# Side-chain swaps in a nanobody against a Streptomyces carrier domain-containing protein

Target, a carrier domain-containing protein from Streptomyces: MSTRHLAGDGSSNLEEIVLGVVAEVVRTDSVTPGDSFYDLGGTSLQAVRICTRLGPRLGTDISPDTLFESGDLAEFIQAIAAAWA

Starting nanobody, numbered sequentially along its chain: QVQLVESGGGLVQPGGSLRLSCAASGIIGIVISVGWYRQAPGKQRELVARSFSEDLINYADSVKGRFTISRDNDKSTVYLQMNSLKPEDTAVYYCNIREEDPRTGRLRESWGQGTQVTVSS

The two are predicted to dock like this:
Amino acid sequence: MSTRHLAGDGSSNLEEIVLGVVAEVVRTDSVTPGDSFYDLGGTSLQAVRICTRLGPRLGTDISPDTLFESGDLAEFIQAIAAAWA
Amino acid sequence: QVQLVESGGGLVQPGGSLRLSCAASGIIGIVISVGWYRQAPGKQRELVARSFSEDLINYADSVKGRFTISRDNDKSTVYLQMNSLKPEDTAVYYCNIREEDPRTGRLRESWGQGTQVTVSS
Repeated sequence: MSTRHLAGDGSSNLEEIVLGVVAEVVRTDSVTPGDSFYDLGGTSLQAVRICTRLGPRLGTDISPDTLFESGDLAEFIQAIAAAWA
Repeated sequence: QVQLVESGGGLVQPGGSLRLSCAASGIIGIVISVGWYRQAPGKQRELVARSFSEDLINYADSVKGRFTISRDNDKSTVYLQMNSLKPEDTAVYYCNIREEDPRTGRLRESWGQGTQVTVSS
């Protein structure tokens, strides 16, 4: 858990939250922004579980389609940030 | 409790510049984003700029290329540099922080009181 401060260093707290949830659901020790959900062996059910966990934490609906359409988790994080009103 | 205090607003001619500041205190959660919103009379509050990190920033289309959000970690302050100001930019500007509440793990959103920006000839 990062200490509170306003400026990012090269990764965002959004990134840390998203990658943490992905790692929990796909049951792996670590996940990086460059990892592909498909290459991690992610299933349709896991995509739904990831988005269901992220929505309440981030205050926005996140479609599993957003995850499926992302080539890697960095793209997923960018899509979340862009859609966040 | 988070407190956000905006300053730097004022009256400016079209084409002019202003720099808004937002001093933040009392942050106890994980900050997810910081941002600026604005509200003109009779309109809904709208996003101006939101930053998740120095490398992940969203701007409203109407301000891209003219406005720049930035931060000073040492001062816990968020800035909005506003250049090439237009009458359409006239609004009350609000600082916003979204953080993960350490007690519930859910999103917590905090707002400042706002600072008036008026762009008129």

All structures and effects described here were computed, and none was measured.

## I30R, G105N and L107V

Binder I30 (CDR1) lay against target N13. In CDR3, G105 grazed target R57, and L107 rested on target L58 and G59. The three swaps were predicted to benefit binding and were kept. R30 added contact with target I17 and a salt bridge to E16, despite the like charge of target R57 nearby. N105 brushed target P56 and R57, and V107 gained a backbone hydrogen bond with P56. Either new polar bond may have helped.

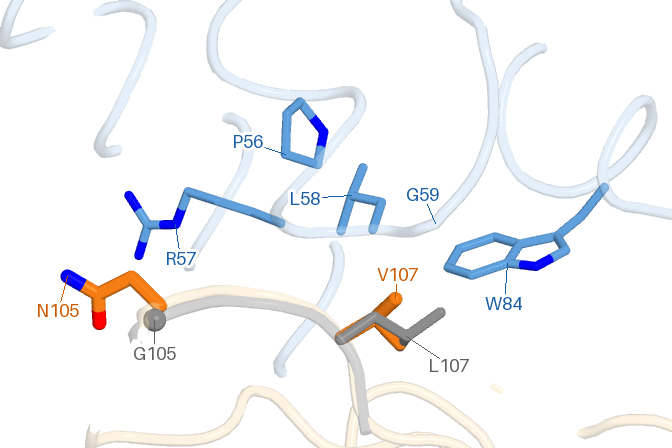
L107V and G105N near target P56–G59 and W84, with old side chains gray, new ones orange and target residues blue. In every panel, a dashed line is a polar contact in that particular model; the text goes by what most predictions agree on, which may be fewer bonds.

## L56G and N105D

Binder L56 (CDR2) sat against target A81, while N105 skimmed target P56 and R57. This mutant was predicted to grip far less tightly than the best design so far and was dropped. It had no reliable pose. Glycine may have removed useful nonpolar cover from A81, although the new charge at binder 105 could also have mattered.

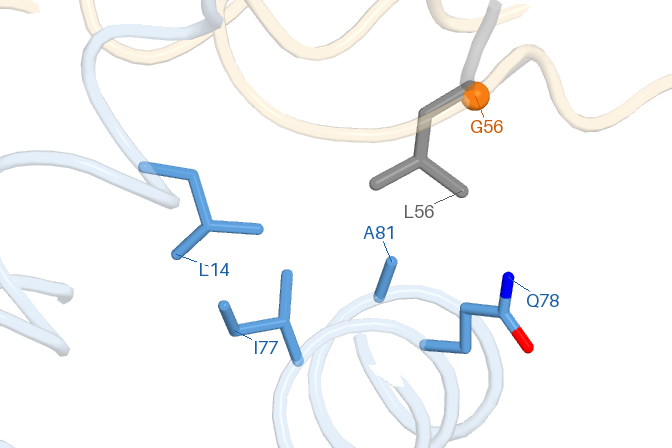
L56G, overlaid on the earlier pose, near target L14, I77 and A81.

## R103E and R106L

In CDR3, binder R103 had no lasting target contact and R106 lay on target P56. Modelled binding moved upward, and both swaps were retained. E103 remained out of contact, and L106 still covered P56. Contacts with target W84 rearranged, with binder L47 gaining one while I32, R50 and F52 each lost theirs. Leucine may suit the proline ring, or less positive charge near target R57 may have helped.

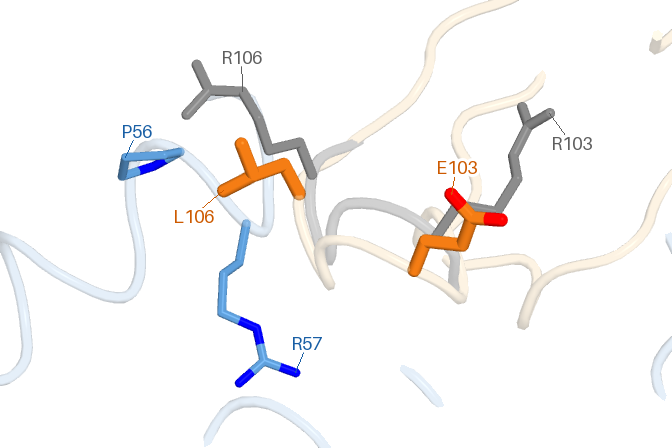
R106L and R103E with target P56 and R57.

## R30I, S33A and V107L

Binder R30 touched target N13 and paired with E16, while S33 (CDR1) made no steady contact. Binder V107 lay along target R57–G59 and hydrogen-bonded to the P56 backbone. The mutant was a far weaker predicted hit and was discarded. The pose shifted, A33 made no steady contact, and L107 reached target W84. Loss of the E16 salt bridge and the P56 bond plausibly outweighed the new packing.

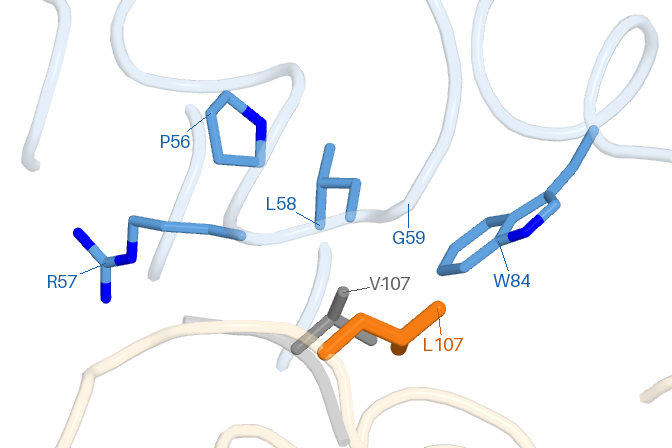
V107L beside target P56–G59 and W84.

## V31R

Binder V31 (CDR1) formed a backbone hydrogen bond to target N13. V31R behaved as an improved binder in the model and became the best design so far. R31 kept that bond, and the pose shifted. Binder R30 now hydrogen-bonded to N13, I32 reached target L14 and W84, and L47 left W84. Since the arginine added no contact itself, the gain probably came from reseating CDR1.

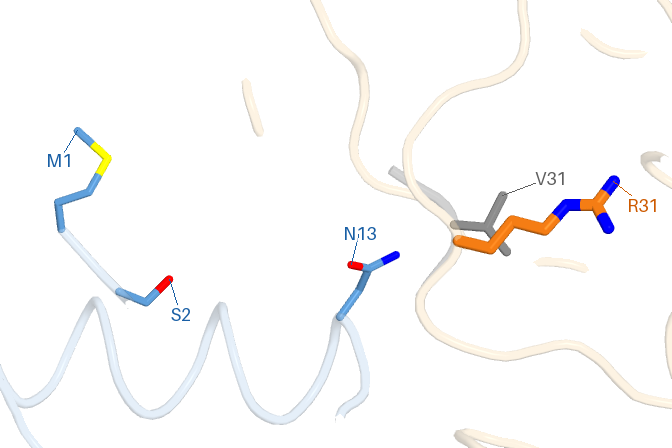
V31R with target M1, S2 and N13.

## S33A

Binder S33 now rested on target W84. Alanine here was predicted to be beneficial and was carried forward. A33 made the same contact, so a methyl group probably suited the indole ring better than a polar hydroxyl did.

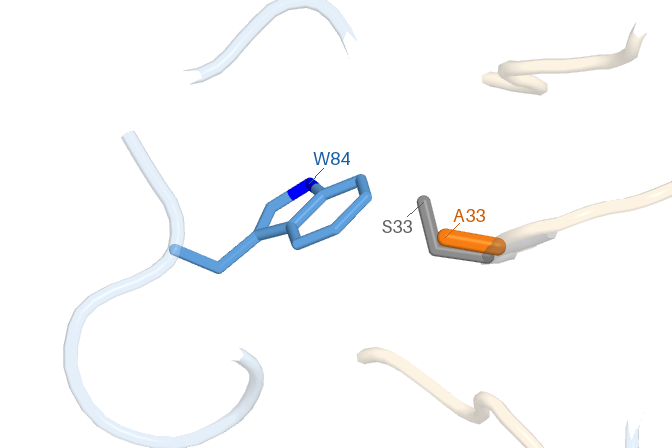
S33A beside target W84.

## I32V and R98G

Binder I32 (CDR1) nestled among target L14, I17, L58 and W84. Binder R98 (CDR3) lay on W84 and hydrogen-bonded to the backbone of target L58, G59 and A85. The predicted grip was much looser, and the mutant was set aside. No dependable pose emerged. Valine would fill the hydrophobic patch less fully, and glycine could make none of arginine's side-chain bonds.

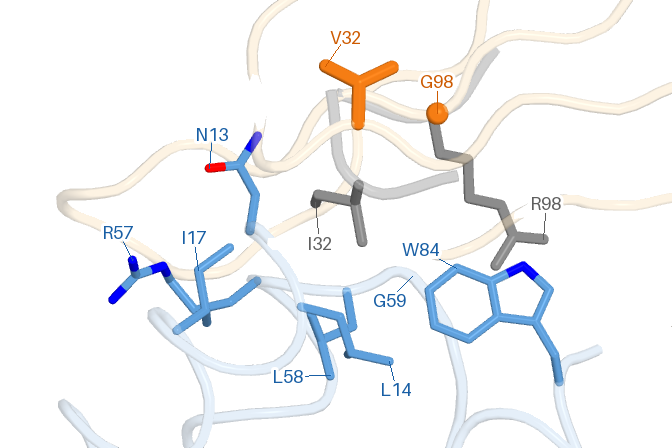
I32V and R98G, overlaid on the earlier pose, near target L14, I17, L58, G59 and W84.

## I32D

This swap changed only binder I32, with its contacts to target L14, I17, L58 and W84. Computed binding fell steeply, so isoleucine stayed. The model could not place the mutant with confidence, probably because burying a carboxylate among nonpolar side chains is costly.

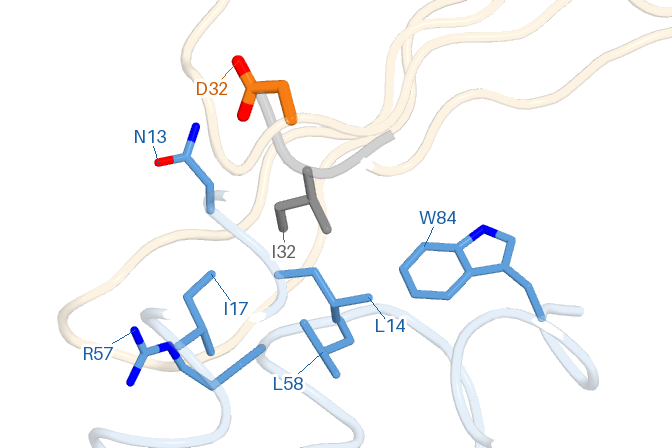
I32D, overlaid on the earlier pose, among target L14, I17, L58 and W84.

## R98F

Binder R98 combined packing on target W84 with bonds to the L58, G59 and A85 backbone. R98F was a much weaker predicted hit than the best design so far and was rejected. Its pose was uncertain. Phenylalanine could pack on tryptophan but has no side-chain hydrogen-bond donor, suggesting that packing alone was insufficient.

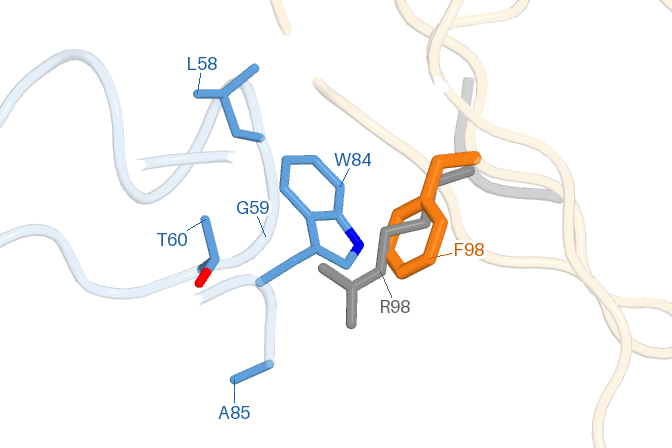
R98F, overlaid on the earlier pose, near target L58, G59, W84 and A85.

## R50K, S53N and L56V

In CDR2, binder R50 lay against target W84, S53 grazed target S12, and L56 covered target A81. The mutant behaved as a severely compromised binder in the model and was not kept. It found no trustworthy pose. Lysine lacks arginine's flat guanidinium group and valine is shorter than leucine, so either could have weakened packing.

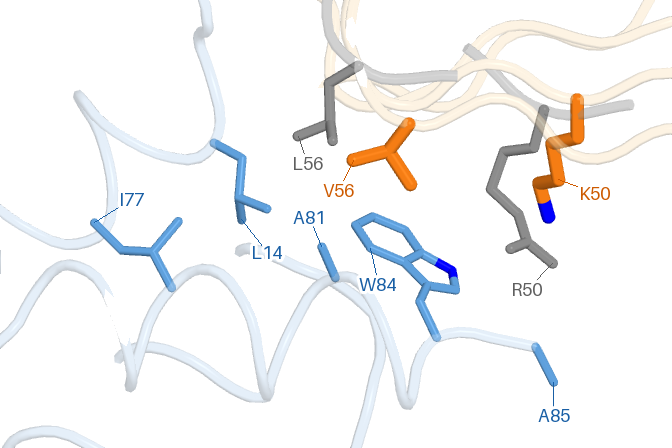
R50K and L56V near target L14, A81 and W84.

## A33S, R98K and N105L

Binder A33 and R98 both touched target W84, with R98 also bonding to the target backbone. Binder N105 made a backbone hydrogen bond to target R57. Together, the swaps were predicted to be strongly detrimental and were dropped. In a shifted pose, L105 kept its bond and added packing on R57, but S33 scarcely reached W84. K98 still touched W84 without arginine's hydrogen bonds, hinting that positive charge alone was not enough, although the return to serine probably also hurt.

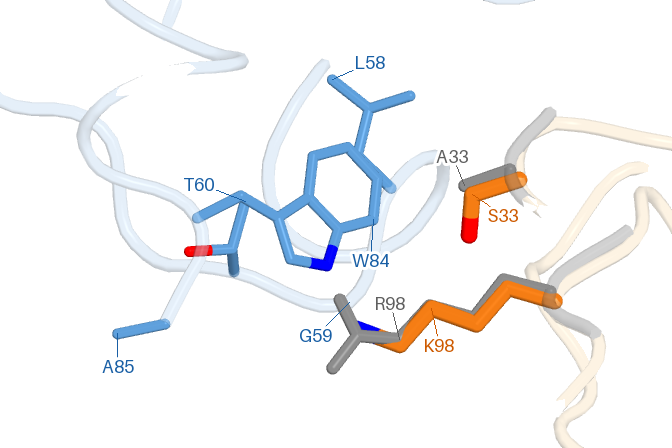
R98K and A33S near target L58, G59, W84 and A85.

## R30K and S53Y

Binder R30 touched target N13 and paired with E16, while S53 only brushed target S12. This form was predicted to hold the target far less tightly and was discarded. No reliable pose was found. Lysine preserved the charge but may have altered the pairing geometry, and tyrosine may have been too bulky beside S12.

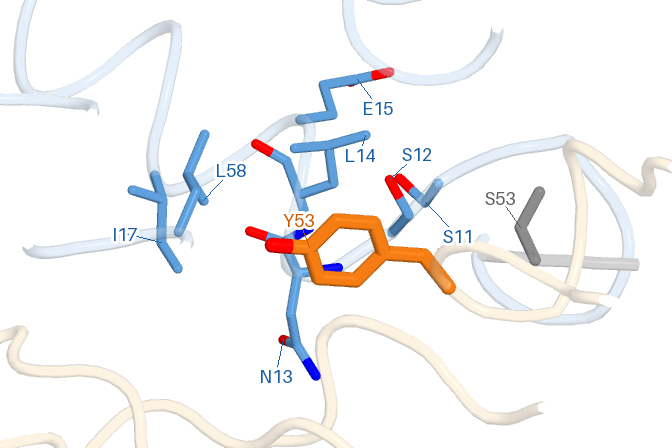
S53Y, overlaid on the earlier pose, near target S11–E15.

## E100D

Binder E100 (CDR3) formed a salt bridge with target R57. Modelled binding moved sharply downward, and glutamate was retained. D100 kept the bridge and touched target I17, while binder R50 gained a bond to the W84 backbone. However, binder A33 lost target W84, and binder R98 and N105 lost their bonds to target L58 and R57, respectively. The shorter side chain may have pulled CDR3 out of register to reach its partner.

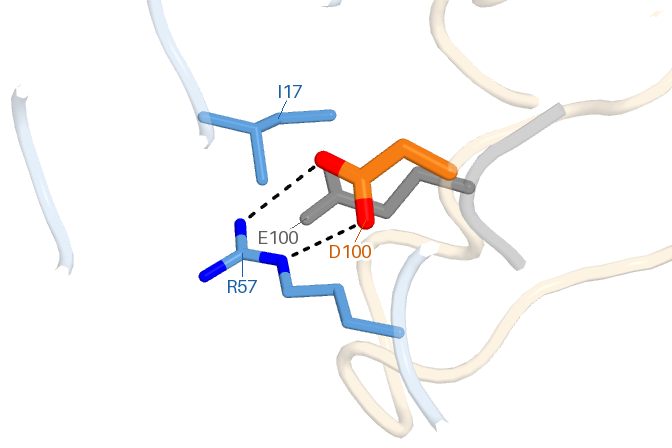
E100D with target I17 and R57.

## R50D, N105T and L106W

Binder R50, N105 and L106 contacted target W84, R57 and P56, respectively. The mutant was a far weaker predicted hit and was left behind. It could not be positioned confidently. A short acid would cover W84 poorly and tryptophan might crowd P56, but no swap was tested separately.

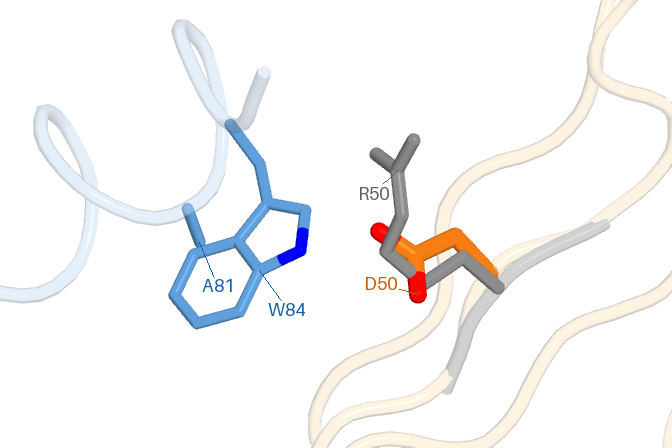
R50D, overlaid on the earlier pose, near target A81 and W84.

## L106D

Binder L106 rested on target P56. L106D behaved as a compromised binder in the model, so leucine remained. D106 made no lasting contact despite the nearby target R57, suggesting that covering the proline mattered more here than adding negative charge.

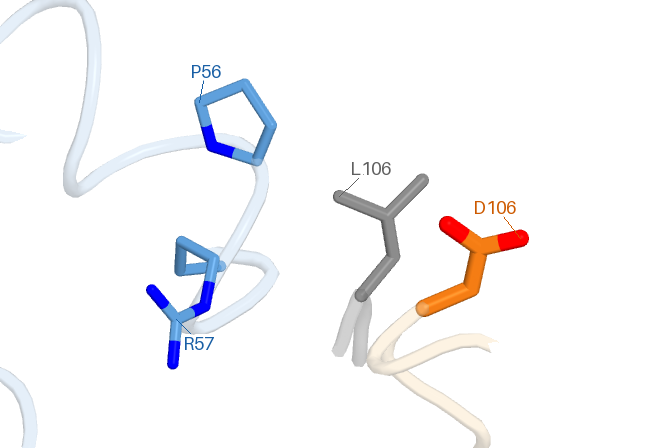
L106D with target P56 and R57.

## I32L, F52L and L106Y

Binder I32 filled the patch at target L14, I17, L58 and W84. Binder F52 (CDR2) touched target L14, A81 and W84, and L106 covered target P56. These swaps were predicted to be highly detrimental and were not adopted. The pose was unresolved. Altered branching at binder 32, the lost ring at 52 or added bulk at 106 could each have spoiled the fit.

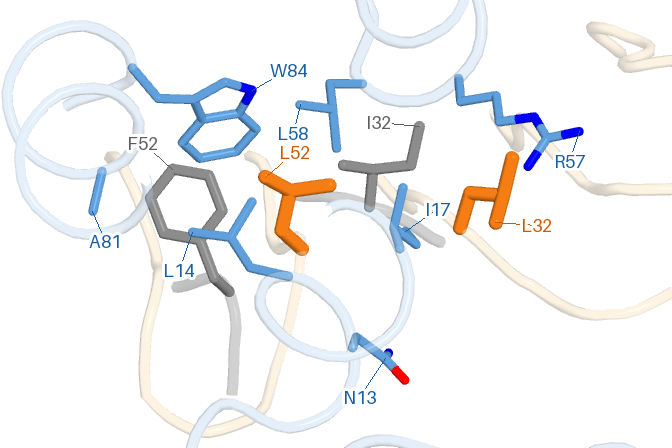
I32L and F52L, overlaid on the earlier pose, near target L14, I17, L58, A81 and W84.

## What the predictions favor

The best design overall carried I30R, V31R, S33A, R103E, G105N, R106L and L107V. It was predicted to bind far better than the start, with a confidently modelled interface.

Final sequence: QVQLVESGGGLVQPGGSLRLSCAASGIIGRRIAVGWYRQAPGKQRELVARSFSEDLINYADSVKGRFTISRDNDKSTVYLQMNSLKPEDTAVYYCNIREEDPETNLVRESWGQGTQVTVSS

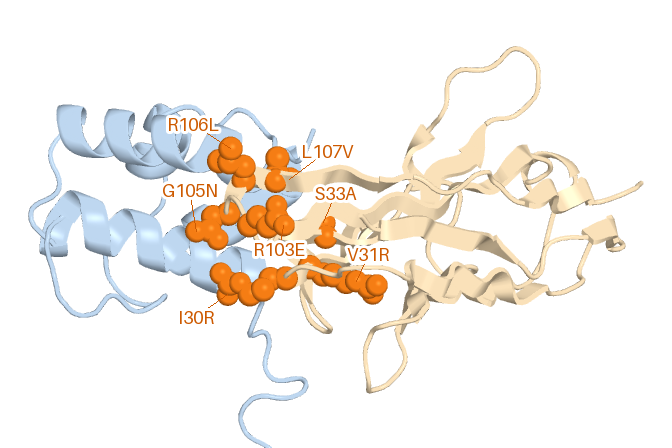
The final complex, with target pale blue, binder pale orange and changed side chains as orange spheres.

The predictions favored close nonpolar cover of target L14, I17, L58, A81 and W84, supplied by binder I32, A33, F52 and L56, with R50 also against W84. Around this patch, they favored arginine at binder 98 for hydrogen bonds to the target backbone, full-length glutamate at 100 for target R57, and arginine at 31, apparently for seating CDR1. Binder R30 paired with target E16, and L106 and V107 engaged target P56, although these residues arrived alongside other swaps.

The predictions argued against aspartate at binder 32, 100 or 106, phenylalanine at 98 and serine at 33. Conservative swaps also warranted caution, since E100D kept its salt bridge yet fared far worse.